The binder covers a mixed surface on the DUF1840 domain-containing protein from Inhella. Strands present a hydrophobic patch of leucines, valine and methionine, a loop adds two aspartates, and the helical parts contribute prolines and positively charged arginines.

Target sequence: MLIAFRSKADADVLMLWGPAQEVLNALGRLPAPEGIFLPEHIGAALQALELALQQPPIEADAGTDSQDDDTLVTLRRRAWPVKSQLERALAMKVPVLWGPA

The starting design is a 93-residue minibinder: DEEDYFSYYKFERRIANLIYLVEELVEEYEDNKEKAKKTIKALFKYLKEGVSKSEAKALFKYVIEYLEANYGDKSIAKFIIKEFKKLIKELDQ

Folding the sequences together gives this model.
Amino acid sequence: MLIAFRSKADADVLMLWGPAQEVLNALGRLPAPEGIFLPEHIGAALQALELALQQPPIEADAGTDSQDDDTLVTLRRRAWPVKSQLERALAMKVPVLWGPA
Amino acid sequence: DEEDYFSYYKFERRIANLIYLVEELVEEYEDNKEKAKKTIKALFKYLKEGVSKSEAKALFKYVIEYLEANYGDKSIAKFIIKEFKKLIKELDQ
């Protein structure tokens, strides 16, 4: 299933449903196939994402779980277009909506 | 001029996003060409309804060039390229 994140602030971001669920979860949302980030909630969502991307240093002994490393690299790659869209939407004070393409 | 810049900016953002999407197709659908084809058709319908024909062709051209340069020896990528080329030809109909 193809998911689109839509905002007046930026171009649409298309994702496969699997990656979209991971990104939404990192943004502090239940992985519903549609929803909305109201402008007043975008800041908290971006903070949640940034914290999720920084978690490895807390759990990173010298023997950091390589599965967790691969997961965070993958999450950073998948989240980047939506993060950029949310940042622009925050600056323009407009929502970001997501749903089936 | 700002409207032109904003429109051009959106085009570049769509290119970057489509590159990520086709990489996911190559990685997740390596052994499932039918699922990749269904996703490509959904993408084509979405773009046809949301952007101009000229923009859709430009987006697909960049994606084809990217796949050829980076995944040109992979069977699934050759399949995806073939499907995109077929759909571009349909835009000219």

The binder's first helix makes most of the contacts. Its L21 and L25 meet the hydrophobic patch, while E24, E27 and E28 form salt bridges with the target's R77 and R78 pair. The second helix adds L43 and Y46.

All structures and outcomes here are computed, by predicting each complex and assessing its interface, and none is measured. Each variant is built from and compared with the reference, the best design so far, which at first is the starting design.

With Y29→F in a binder loop, predicted binding is essentially unchanged. Either ring rests against target L16, so the hydroxyl appears dispensable. A tie leaves the reference in place, and the substitution is dropped.

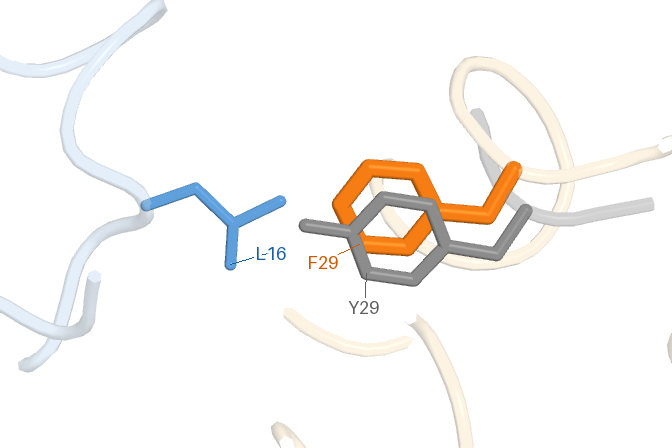
Binder Y29→F beside target L16, with the old side chain gray, the new one orange and target residues blue. Here and below, any dashes link polar atoms that lie close in one sampled model; the text follows the consensus of the predictions, so the two can differ.

Y46→K, on the second helix, greatly reduces predicted binding. The tyrosine contacts target A4, D12, L14 and A101 and hydrogen-bonds to D12. Lysine could in principle pair with that aspartate, but the variant has no reliably modelled binding mode, suggesting that charge cannot replace the broad ring.

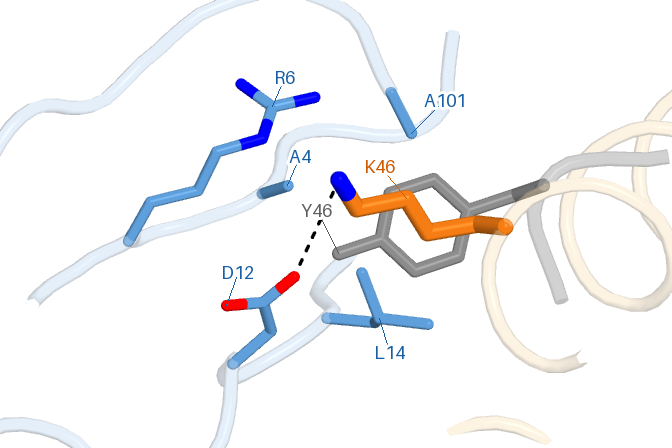
Binder Y46→K with target A4, R6, D12, L14 and A101.

Combining E23→P, E24→L and E27→R on the first helix sharply reduces predicted binding. In the reference, E24 pairs with target R77 and R78, and E27 with R77; the variant's placement is uncertain. Lost negative charge and a helix-disrupting proline are both plausible causes.

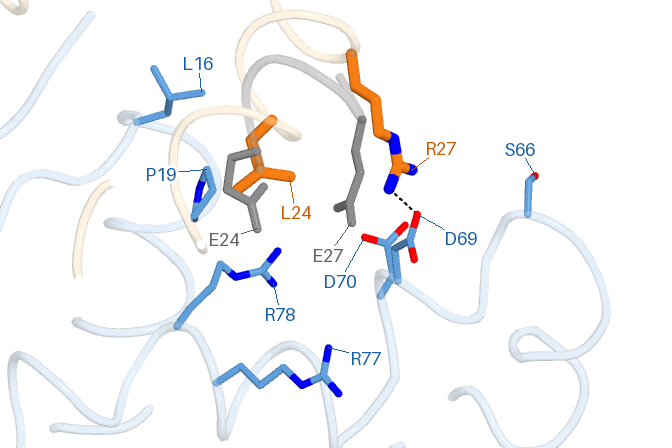
Binder E24→L and E27→R near target L16, P19, R77 and R78.

Predicted binding is also much reduced by E24→I, E27→D and E28→L. Two glutamates that paired with the target's arginines become hydrophobic, and the third is shortened. No dependable complex emerges even without a proline, which suggests that the acidic group matters collectively.

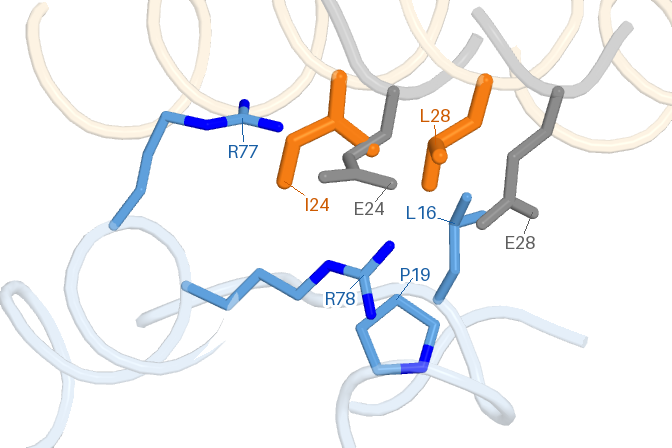
Binder E24→I and E28→L with target L16, P19, R77 and R78.

A variant carrying N17→P, L18→F and Y46→F shows strongly reduced predicted binding. It removes the groups that hydrogen-bond to the target's L14 backbone (from N17) and D12 (from Y46), and puts proline inside a helix. The new contacts are uncertain, and no single substitution can be blamed.

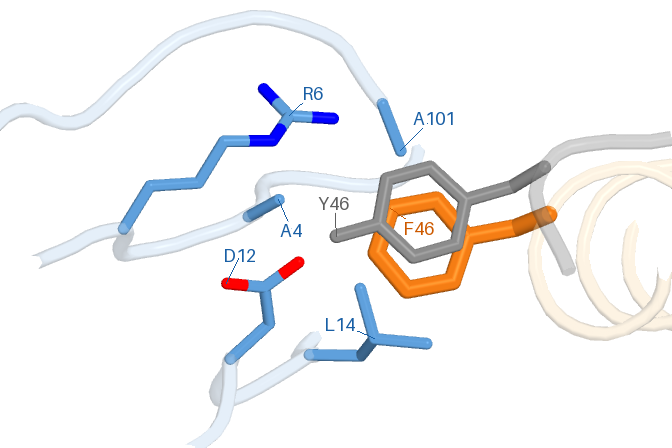
Binder Y46→F with target A4, R6, D12, L14 and A101.

Together, Y9→E, Y20→R and L43→Y reduce predicted binding. The original residues lie against target R88, P81 and L2, respectively, while their replacements cannot be placed reliably. An arginine near the target's own arginines may be unfavorable, but this variant does not isolate it.

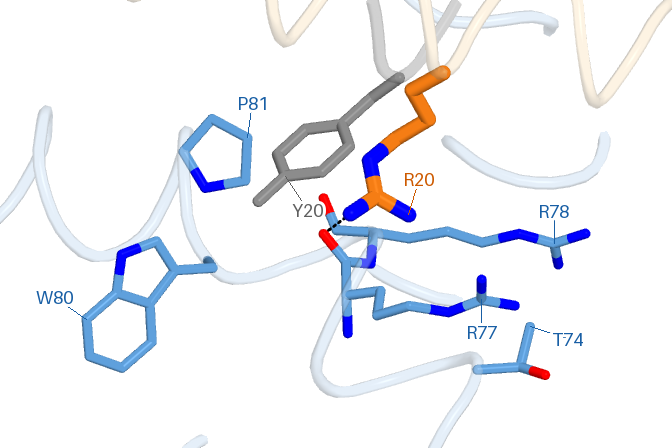
Binder Y20→R with target T74, R77, R78, W80 and P81.

R14→K leaves predicted binding about the same. This first-helix arginine only grazes target A11, and lysine keeps the charge while making no lasting contact, so there seems little to lose.

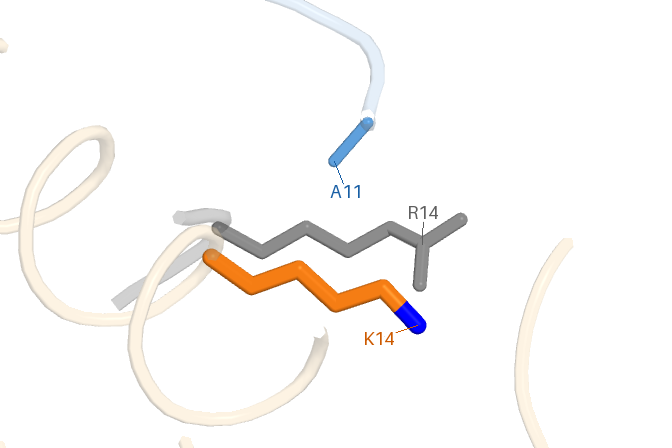
Binder R14→K beside target A11.

Introducing K10→F, L18→W and L21→W reduces predicted binding substantially. In the reference, K10 meets target A11, L18 brushes L14, and L21 sits against L2, M15 and L16. Three large rings may crowd this face of the helix, though the modelled complex is too uncertain to show it.

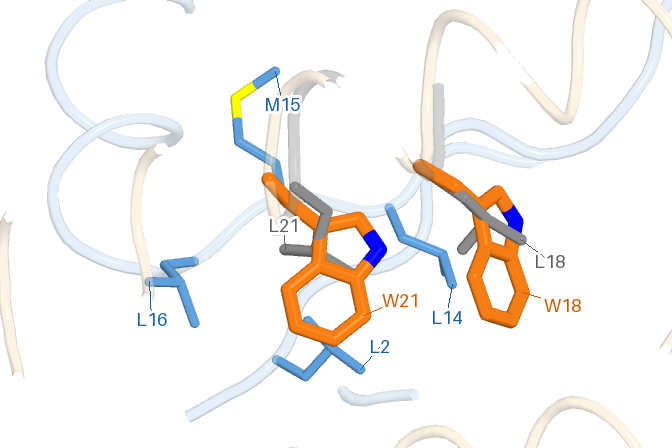
Binder L21→W and L18→W with target L2, L14, M15 and L16.

L21→F greatly improves predicted binding. Phenylalanine keeps the contacts with target L2, M15 and L16 and adds L14, probably filling the hydrophobic patch more completely. Elsewhere, binder R13 gains contact with target R88, E24 reaches P19, and E27 forms a salt bridge with R78. The earlier loss involving tryptophan therefore did not rule out an aromatic residue here. This variant becomes the reference.

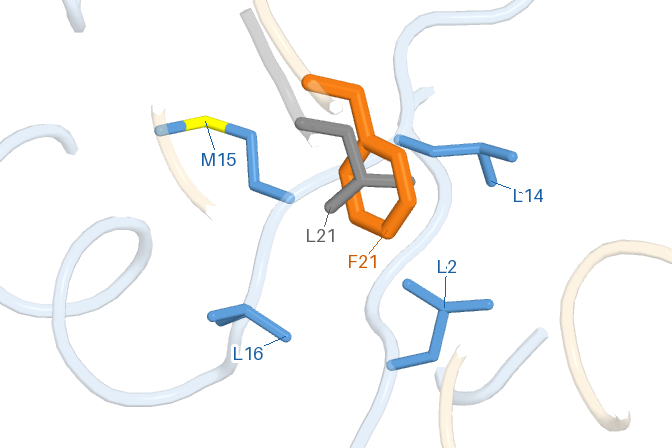
Binder L21→F with target L2, L14, M15 and L16.

With E23→R, predicted binding is greatly reduced. The glutamate only skims target R77, whereas arginine presses a positive charge against it, making repulsion a likely cause. Binder L25 also loses its contact with target L16, and E27 its salt bridge with R78.

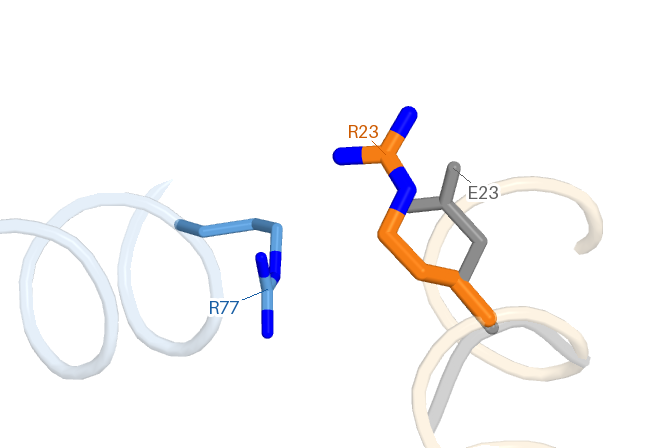
Binder E23→R beside target R77.

The combination of A16→R, E24→Q and G50→N improves predicted binding. Glutamine retains the glutamate's contacts with target L16 and P19 and its hydrogen bond to the L16 backbone, and adds packing against M15 and R78. On the second helix, N50 gains a hydrogen bond to target R6, while binder position 16 still makes no persistent contact. Binder E23 now pairs with target R77, although Y46 loses its contacts with A4, R6 and A101. The two amides are plausible contributors, but their effects are not separated. All three substitutions enter the new reference.

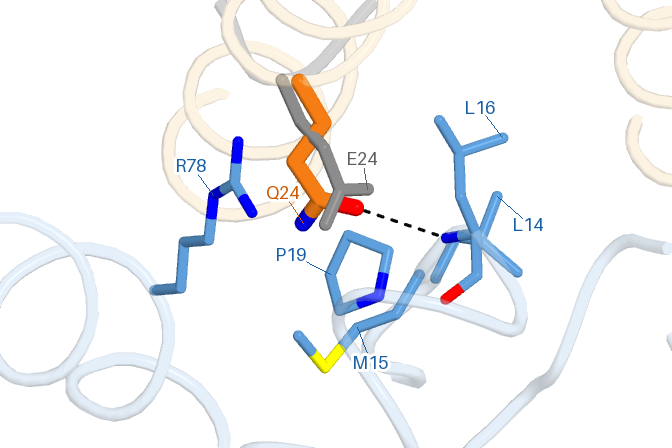
Binder E24→Q with target L14, M15, L16, P19 and R78.

E23→D has no clear effect on predicted binding. Both acids form the salt bridge with target R77. Set beside the arginine result, this suggests that charge matters more here than length.

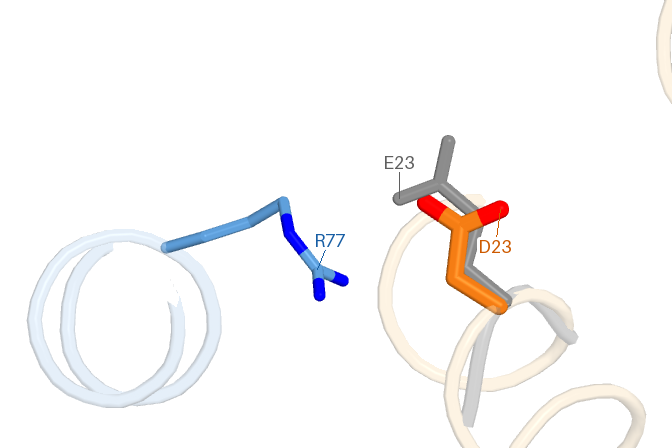
Binder E23→D beside target R77.

Predicted binding holds steady with Y9→G. The tyrosine's packing and hydrogen bond with target R88 disappear, as does the hydrogen bond from binder R13 to target S84. The contacts do not explain this tolerance, a reminder that a visible interaction need not be an important one.

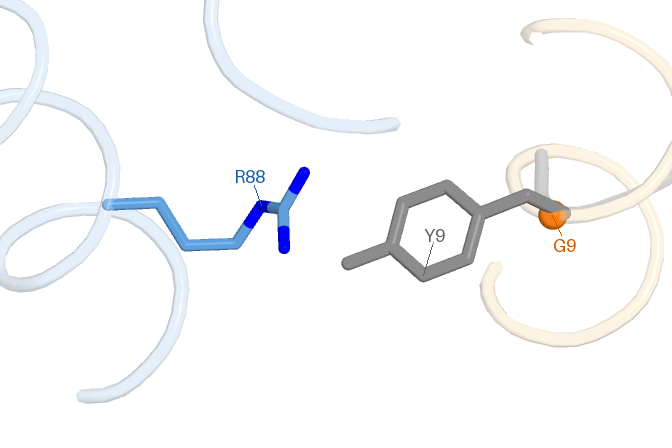
Binder Y9→G beside target R88.

On the second helix, L43→F leaves predicted binding essentially unchanged. Leucine lightly touches target L2 and L14, and phenylalanine settles more firmly on L14. However, binder F21 loses contact with target M15 and L16, so gain and loss may cancel.

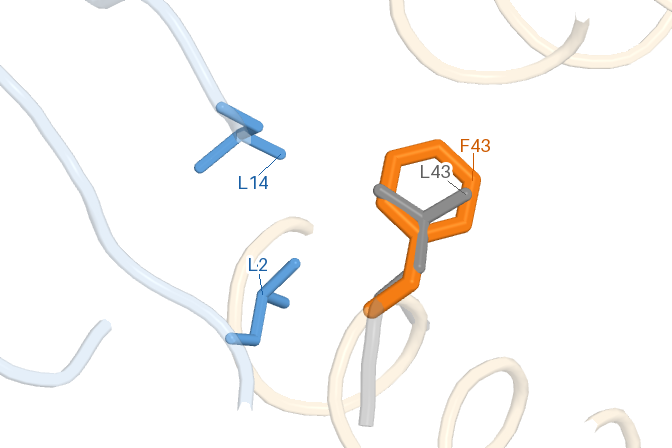
Binder L43→F with target L2 and L14.

E28→Q, L43→A and D73→G together reduce predicted binding. Glutamine stays against target L16 and P19 but lacks the salt bridge with R78. Binder position 43 remains marginal, and loop position 73 stays off the interface. F21 again loses target M15 and L16. These losses may outweigh the new contacts made by binder N17 and Y46, though each substitution's share is unknown.

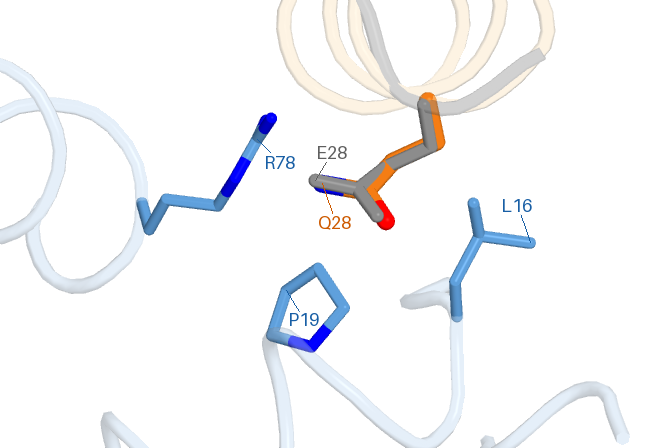
Binder E28→Q with target L16, P19 and R78.

After T39→D, predicted binding is about the same. This second-helix position goes from brushing target L16 to lying against L2 and L16. Binder A42 also reaches target L2, while Q24 loses R78. Added contact may bring little when it sets a charge against leucines.

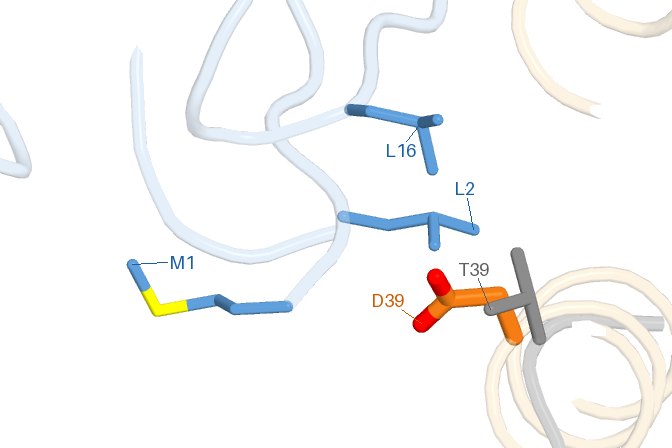
Binder T39→D with target M1, L2 and L16.

E27→W makes no appreciable difference to predicted binding. Salt bridges with target R77 and R78 give way to a glancing contact with R77, and binder Q24 loses R78. The remaining acids at binder positions 23 and 28 may be enough to complement the arginines.

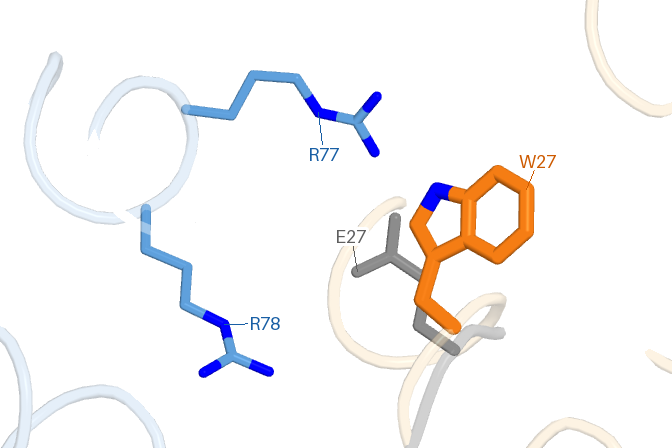
Binder E27→W with target R77 and R78.

With Q24→M, predicted binding is effectively unchanged. Methionine keeps the contacts with target M15, L16, P19 and R78 without the backbone hydrogen bond, and binder E23 loses its salt bridge with R77. The fit of a long, flexible side chain may count for more here than polarity.

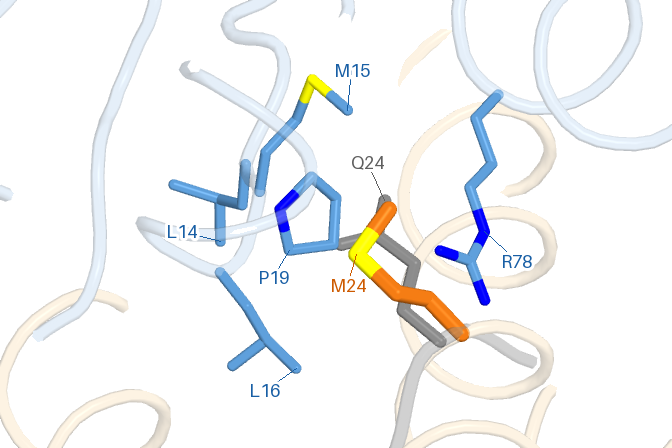
Binder Q24→M with target L14, M15, L16, P19 and R78.

N17→I sharply reduces predicted binding. In the reference, this first-helix asparagine hydrogen-bonds to the backbone of target D12. Isoleucine's branched, nonpolar side chain cannot do so, and the variant has no reliable placement. A small polar residue appears important here, consistent with the earlier loss involving N17→P.

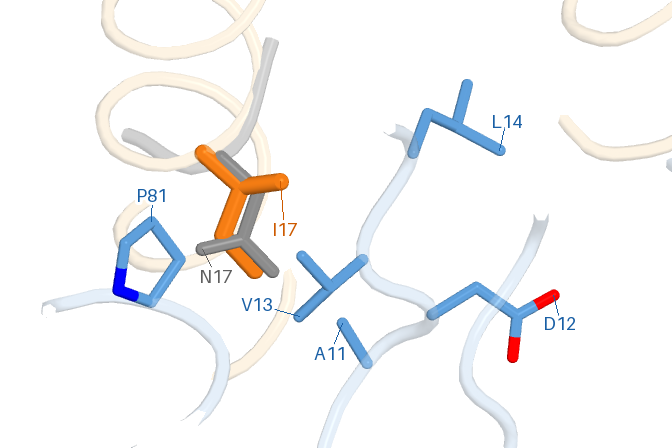
Binder N17→I with target A11, D12, V13, L14 and P81.

The best design overall carries A16→R, L21→F, E24→Q and G50→N. Its interface is modelled with confidence, and its predicted binding is greatly improved over the start.

Final sequence: DEEDYFSYYKFERRIRNLIYFVEQLVEEYEDNKEKAKKTIKALFKYLKENVSKSEAKALFKYVIEYLEANYGDKSIAKFIIKEFKKLIKELDQ

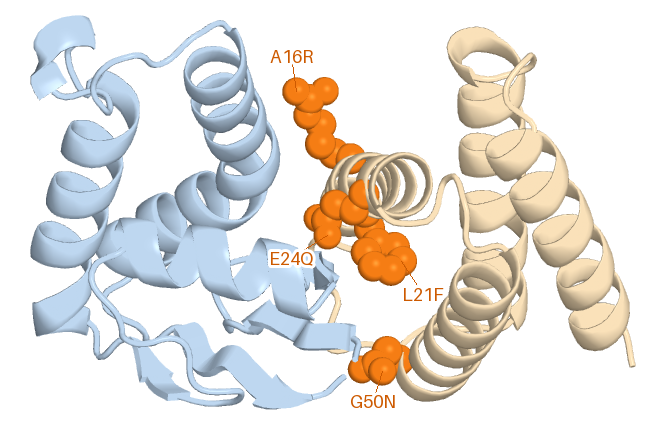
The final complex, with the target pale blue, the binder pale orange and side chains that differ from the start shown as orange spheres.

Against this target, the predictions favor phenylalanine at binder position 21 to cover the hydrophobic strands, asparagine at 17 to bond with the target's backbone, and tyrosine at 46 against target D12 and L14. Position 24 suits a long side chain such as glutamine or methionine, and asparagine at 50 may help by reaching target R6. Facing target R77 and R78, they favor an acidic surface overall, with glutamate or aspartate at binder position 23 and probably glutamate at 28. Positions 9, 14, 27, 29, 39 and 43 each tolerate the single substitution tried there.

The predictions disfavor arginine at binder position 23, isoleucine at 17 and lysine at 46. Less certainly, because the evidence comes from combined substitutions, they also argue against prolines in the first helix, removing several of its acids together, or crowding it with several large rings.